The target was a VRR-NUC domain-containing protein from Brevundimonas, or possibly one domain of it: MTEDALQKLVVRFLKIAAPNLVFYHPANGGFRNVKEAAKLKAMGVKAGVADLAVVLPDLRAAFIELKTATGRINANQAEFQSTCDRLGIPYAVCRSVDDVAATLTGWGVPLRARSPE

The starting design was an 88-residue minibinder: SEEFEFPSPESERRRELKKEVVKPGQKFLAALTELLYLLEKLEKVRDDDDDDDDPDEDDELEAAIEKQAKNYRKARESFRRARKRLAQ

This is the structural model for those sequences.
Amino acid sequence: MTEDALQKLVVRFLKIAAPNLVFYHPANGGFRNVKEAAKLKAMGVKAGVADLAVVLPDLRAAFIELKTATGRINANQAEFQSTCDRLGIPYAVCRSVDDVAATLTGWGVPLRARSPE
Amino acid sequence: SEEFEFPSPESERRRELKKEVVKPGQKFLAALTELLYLLEKLEKVRDDDDDDDDPDEDDELEAAIEKQAKNYRKARESFRRARKRLAQ
């Protein structure tokens, strides 16, 4: 499974299990954002930014980096994680939808009961 | 579940208020993300060496941080107001 496929599954999961959760994709512009991404890279912006940002129930921001089972955090991602850690901003690496669910639960995000499917 | 409920005026109002929270919340997250990046960049500039960059680059970065901090606070307040409307 690719990281893109995992991200799509996670977004679908959030819409079903946490319909009131506000989330945002800081680093994932679509193809329509290619010019802006190139400009930001030239300025040194956004290297290592997490794949997903969410608002917790206490209105704090939190970040989730999505990786495949064998994917590793690169140096830019580790720097962003370190900045979050220093500022007390929750940051987690998740490798599955189950990881995301456990992380959100641990952060106090209520998850809806779901019909079996 | 296969149960379907017809919308009531109160149910539709709450659905609209929930929609009104999404954009301000996303702007809040985006503004924070940008501010964090700028703060990280400033920390790198200061950690490399005290004469590595000219003073103009540090001043420009600090000015960008101040502007982004204002944007962040504005987005945060707009989000909190939208949340407050939903909670009443």

The site centred on a hydrophobic stretch of the target, running from Tyr24 across Ala53, Val55, Ala61 and Phe63 to a helix bearing Glu79 and Phe80. The binder laid its first helix along it, with its second helix near the target's Leu59. All structures and changes in binding described here were computed, and none was checked by experiment. Each candidate was compared with its parent, the best design up to that point.

The first candidate changed arginine 76 to histidine, at a second-helix position with no steady target contact. Predicted affinity was lower. The histidine made no lasting contact either, so the interface did not explain the loss.

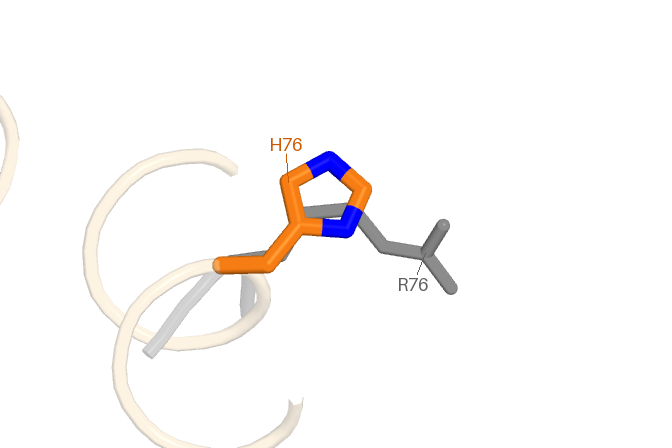
Arginine 76 to histidine, with the old side chain gray, the new one orange and no target residue (blue in these close-ups) near enough to draw. The close-ups each come from a single predicted structure, whose polar contacts are dashed; only those that persist from model to model count as bonds in the text.

Next came leucine 29 to methionine with phenylalanine 79 to valine. Leu29 nestled among the target's Val22, Phe23, Tyr24, Ala53, Val54, Val55 and Ala61, while the binder's Phe79 covered the target's Val55 and Leu59. The modelled interaction got much weaker, and the binder could not be placed reliably. Either a more flexible chain at 29 or the missing ring at 79 might have disrupted the packing.

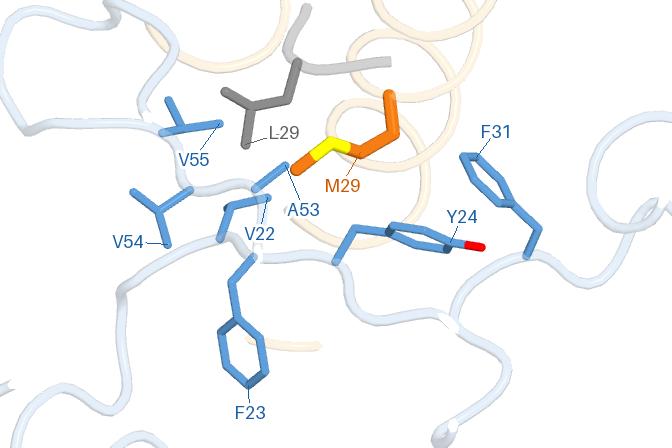
Leucine 29 to methionine, among target residues including Phe23, Tyr24 and Val55.

Leucine 32 to glutamine altered a residue that only grazed the target's Ala61. This was predicted to be strongly deleterious, leaving no trustworthy binding mode. A polar amide was probably costly in such hydrophobic surroundings, however light the original contact looked.

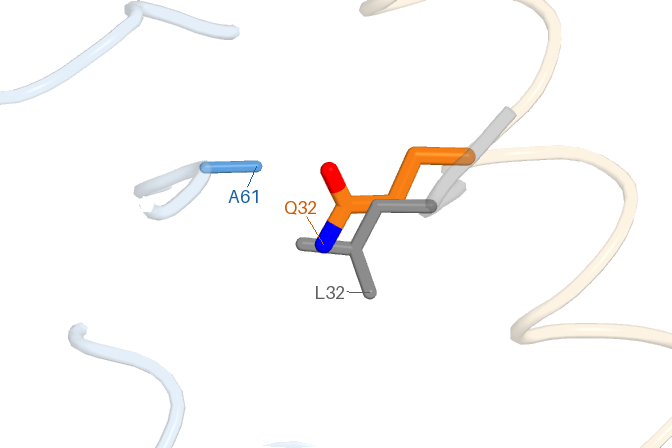
Leucine 32 to glutamine, beside the target's Ala61.

Glutamate 40 to isoleucine replaced an acid that lay against the target's Glu79. Predicted affinity was much higher, and this candidate became the parent. Ile40 packed against the target's Glu79, Phe80 and Thr83, so the mutation likely both relieved repulsion between like charges and buried more nonpolar surface.

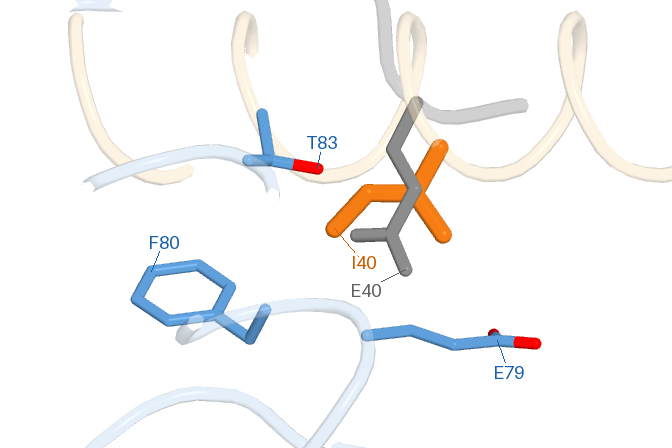
Glutamate 40 to isoleucine, with the target's Glu79, Phe80 and Thr83.

Alanine 30 to isoleucine was paired with lysine 44 to leucine. Ala30 rested on the target's Tyr24, and Lys44 made a hydrogen bond to its Asn76 and a salt bridge to its Glu79. The modelled interaction got weaker. Ile30 additionally reached the target's Leu40, but Leu44 held on to nothing. The lost polar bonds were a plausible cause, though crowding at 30 could have contributed.

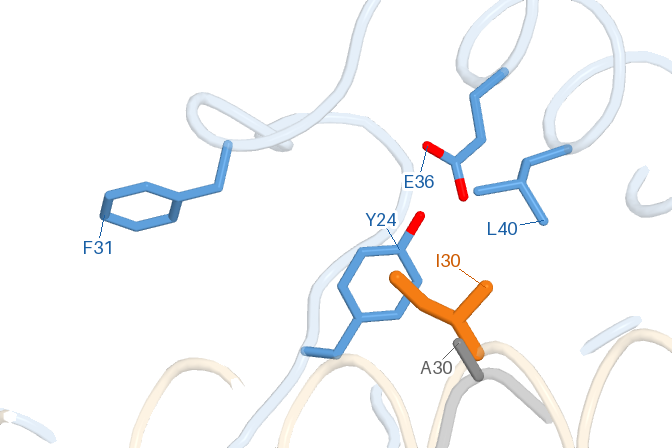
Alanine 30 to isoleucine, near the target's Tyr24, Phe31 and Leu40.

Arginine 83 to valine shortened a side chain lying on the target's Leu59. It was predicted to be neutral and was not kept. Valine preserved the contact, suggesting that the arginine's charge mattered little there.

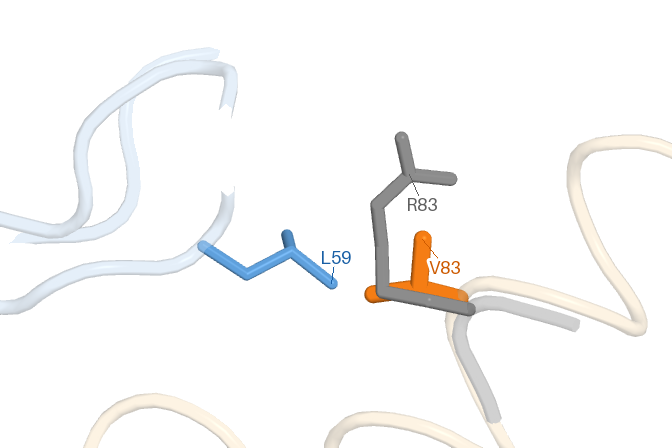
Arginine 83 to valine, next to the target's Leu59.

The binder's Val22 just brushed the target's own Val22, and the next candidate changed valine 22 to threonine. Predicted affinity was about the same, so the parent stood. The similarly shaped threonine kept that glancing contact, probably too peripheral for a hydroxyl to matter.

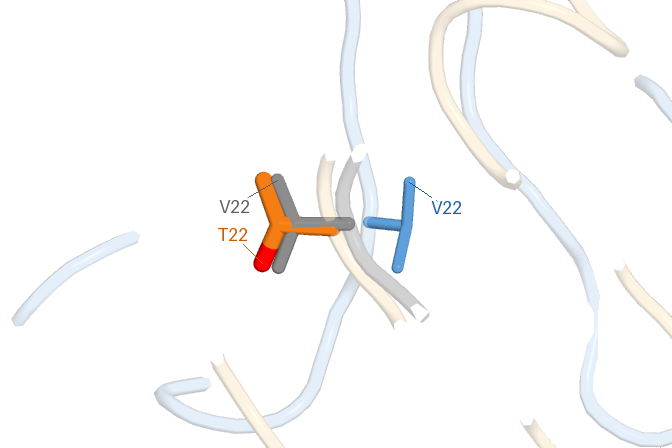
Valine 22 to threonine in the binder, opposite the target's Val22.

Leucine 29 to lysine and alanine 30 to leucine changed neighbours that met the target's Tyr24, with Leu29 also reaching its strand at Ala53 to Val55. The pair was predicted to be highly deleterious, and no dependable complex emerged. Burying a charge in a hydrophobic pocket would be expensive, although added bulk at 30 could not be excluded.

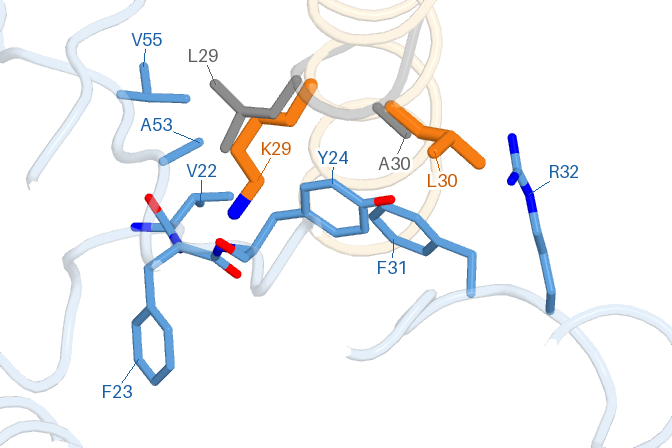
Leucine 29 to lysine and alanine 30 to leucine, overlaid on the parent's pose near the target's Phe23, Tyr24 and Val55.

Valine 21 to methionine came with lysine 44 to serine. Val21 skimmed the target's Val22, while Lys44 bonded to its Asn76 and Glu79. Predicted affinity was lower. Met21 remained marginal, and Ser44 engaged neither of the lysine's partners. Like the earlier leucine, this pointed to a need for length and positive charge at 44, without isolating it.

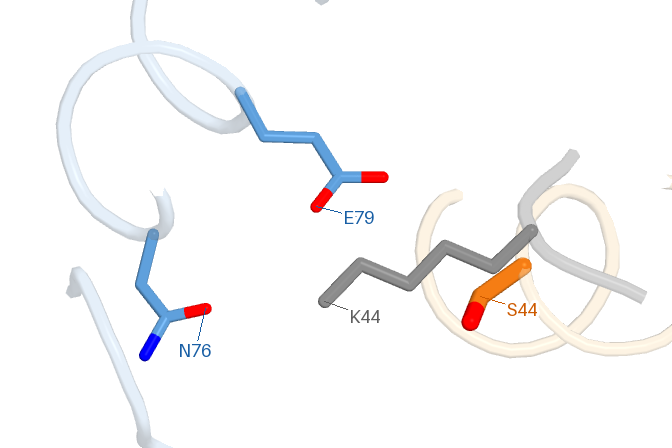
Lysine 44 to serine, with the target's Asn76 and Glu79.

Another candidate combined lysine 27 to proline with leucine 32 to valine. Lys27 had no steady partner, and in this parent Leu32 lay against the target's Phe63. The modelled interaction got far weaker, with the binder's placement uncertain. Proline could have distorted the interface helix, and valine may have been too short to fill the leucine's space.

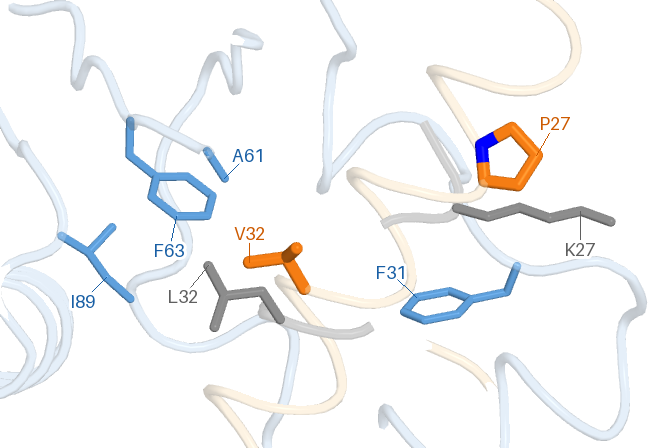
Leucine 32 to valine and lysine 27 to proline, with the target's Phe31, Ala61, Phe63 and Ile89.

Lysine 27 to tyrosine changed the same unengaged position by itself. It was predicted to be neutral and was not carried forward. The ring only brushed the target's Arg32, apparently burying too little to help.

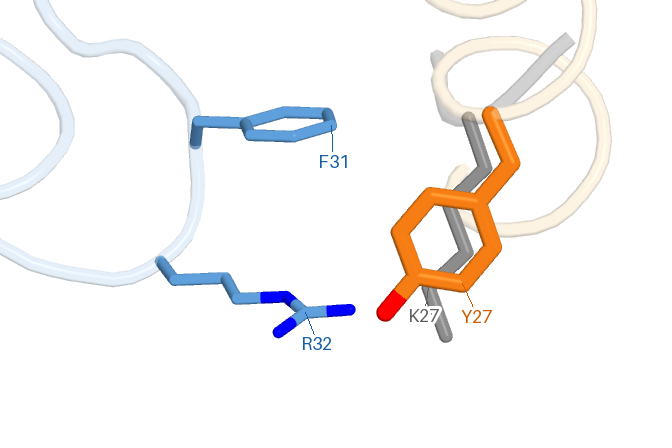
Lysine 27 to tyrosine, near the target's Phe31 and Arg32.

Leucine 32 to histidine with phenylalanine 79 to alanine altered the residues covering the target's Phe63 and its Val55 and Leu59, respectively. Predicted affinity was much lower. His32 touched the target's Ala61, Phe63 and Ile89, whereas Ala79 lost contact. A polar ring in a nonpolar recess and a gap at 79 could each have outweighed the extra contacts.

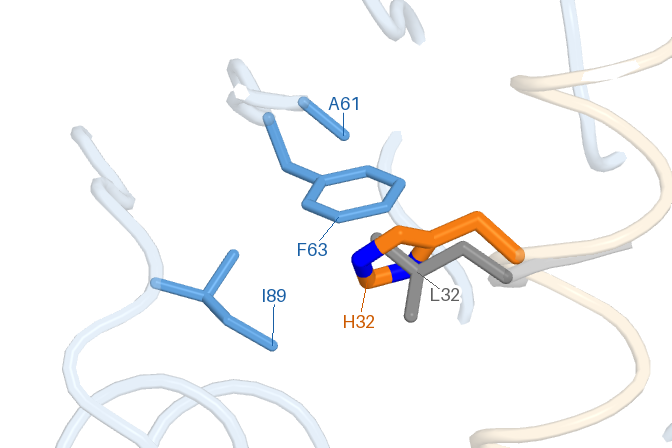
Leucine 32 to histidine, against the target's Ala61, Phe63 and Ile89.

Glutamine 26 to leucine replaced a side chain hydrogen-bonded to the backbone of the target's Phe23. The modelled interaction got much weaker. Leu26 packed against the target's Tyr24 and Phe31, but could not make that bond, and the binder's Leu29 lost the target's Val22. The amide probably satisfied an exposed backbone group and helped seat the helix.

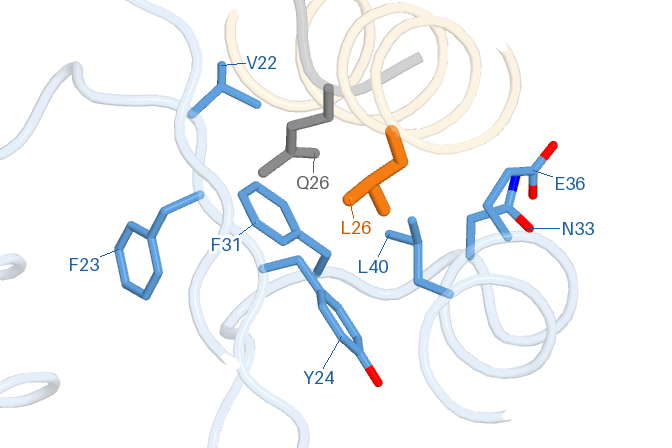
Glutamine 26 to leucine, near the target's Phe23, Tyr24 and Phe31.

Leucine 29 to valine, in the pocket by the target's Tyr24, was combined with arginine 83 to valine, over its Leu59. This was predicted to be strongly deleterious. Val83 kept its contact, but Val29 no longer reached the target's Val22, Phe23 or Val54. Since Val83 alone had been neutral in the model, the underfilled pocket was the likely cause.

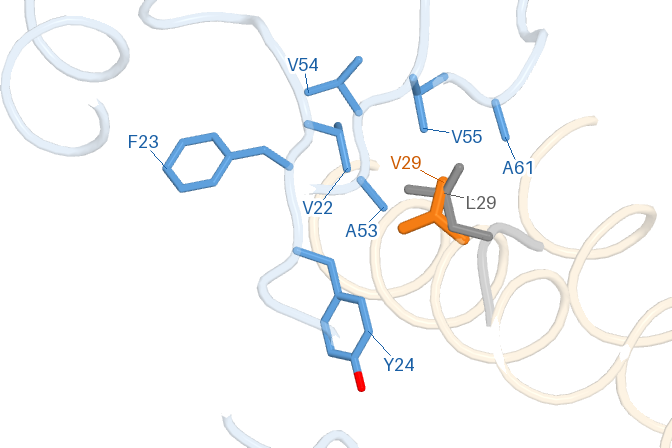
Leucine 29 to valine, among target residues including Val22, Phe23, Tyr24 and Val54.

Phenylalanine 28 to valine removed a ring lying on the target's Val55 and Ala61. Predicted affinity was lower. Valine fell short of the target, and the binder's Phe79 also lost the target's Leu59, suggesting that the two rings supported each other.

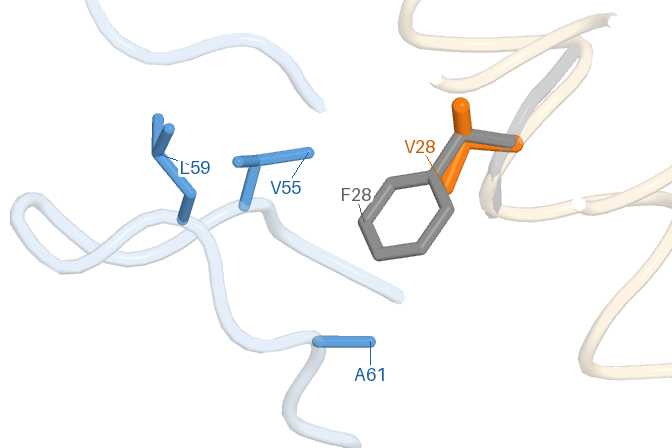
Phenylalanine 28 to valine, with the target's Val55, Leu59 and Ala61.

Phenylalanine 28 to glutamine replaced the same ring, together with glutamate 34 to lysine at a position just touching the target's Val45. The modelled interaction got far weaker. Gln28 only skimmed the target's Leu59, while Lys34 lay against its Phe31. Lost hydrophobic cover at 28 fitted the valine result, but the charge reversal might have added to the cost.

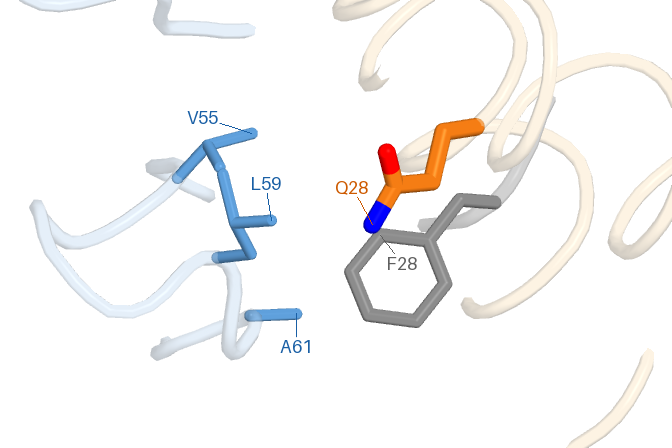
Phenylalanine 28 to glutamine, facing the target's Val55, Leu59 and Ala61.

Phenylalanine 6 to proline was paired with tyrosine 37 to valine. Phe6 sat in a loop without steady target contact, while Tyr37 packed against the target's Val45 and Ala47 and hydrogen-bonded to its Gly44 backbone. The pair was predicted to be beneficial and became the new parent. Pro6 made no lasting contact, but Val37 met the target's Phe31 and Ala47, and the binder's Lys41 and Leu61 engaged the target's Met43. The smaller residue may have let that region settle closer, though the proline's share was not separated.

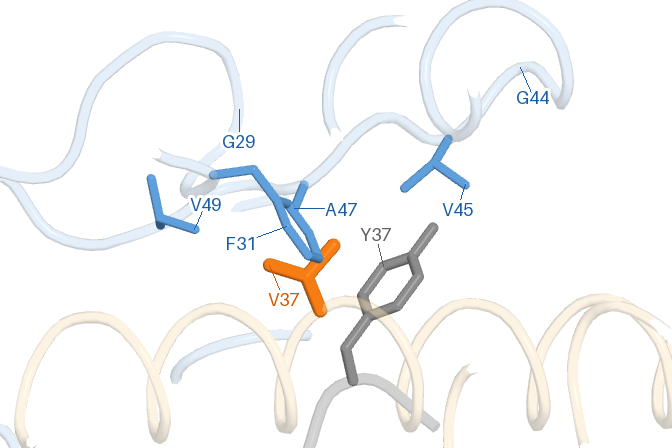
Tyrosine 37 to valine, among target residues including Phe31, Gly44, Val45 and Ala47.

Lysine 27 to glutamine came with glutamate 34 to glutamine. In this parent Lys27 grazed the target's Arg32, and Glu34 touched its Phe31 and bonded to the Arg32 backbone, close to the like charge of its Glu36. Predicted affinity was essentially unchanged, and neither mutation was kept. Gln27 lost contact and Gln34 shifted to the target's Leu40, so relief of repulsion may have been offset by the lost hydrogen bond.

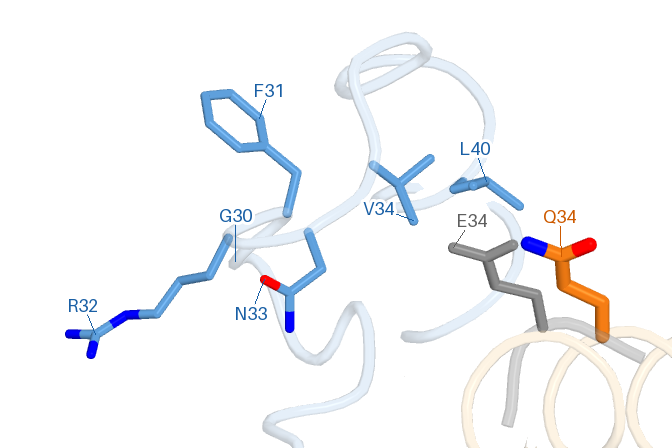
Glutamate 34 to glutamine, near the target's Phe31, Arg32 and Leu40.

The best design overall carried glutamate 40 to isoleucine, phenylalanine 6 to proline and tyrosine 37 to valine. It had a confidently modelled interface and a predicted affinity far higher than at the start: SEEFEPPSPESERRRELKKEVVKPGQKFLAALTELLVLLIKLEKVRDDDDDDDDPDEDDELEAAIEKQAKNYRKARESFRRARKRLAQ

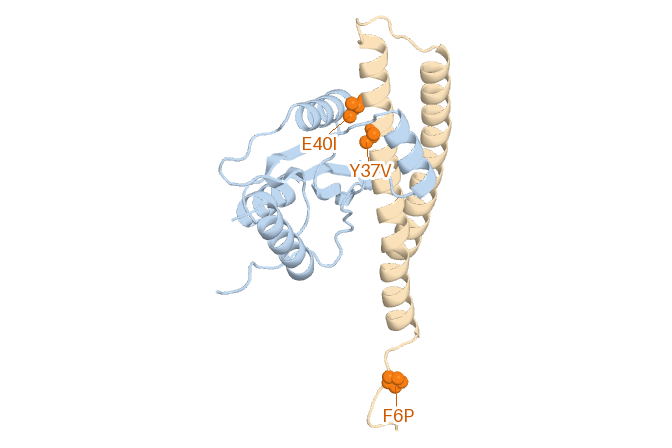
The final complex, with the target pale blue, the binder pale orange and side chains differing from the start as orange spheres.

The predictions favored a binder helix with well-fitted hydrophobic side chains: leucine at 29 in the pocket by the target's Tyr24 and Val55, leucine at 32 by its Phe63, and phenylalanine at 28 over its Val55, probably supported by the binder's Phe79. Isoleucine at 40, facing the target's Glu79 and Phe80, gave the clearest computed gain, and valine at 37 appeared to suit its Phe31 and Ala47. Polar groups were favored where they had specific partners, namely the binder's Gln26 at the target's Phe23 backbone and, less certainly, Lys44 at its Asn76 and Glu79. Binder positions 22, 27 and 83 tolerated some change. The models argued against an acid facing the target's Glu79, smaller or polar residues in the hydrophobic core, trading those polar bonds for nonpolar contact, and probably proline within the interface helix.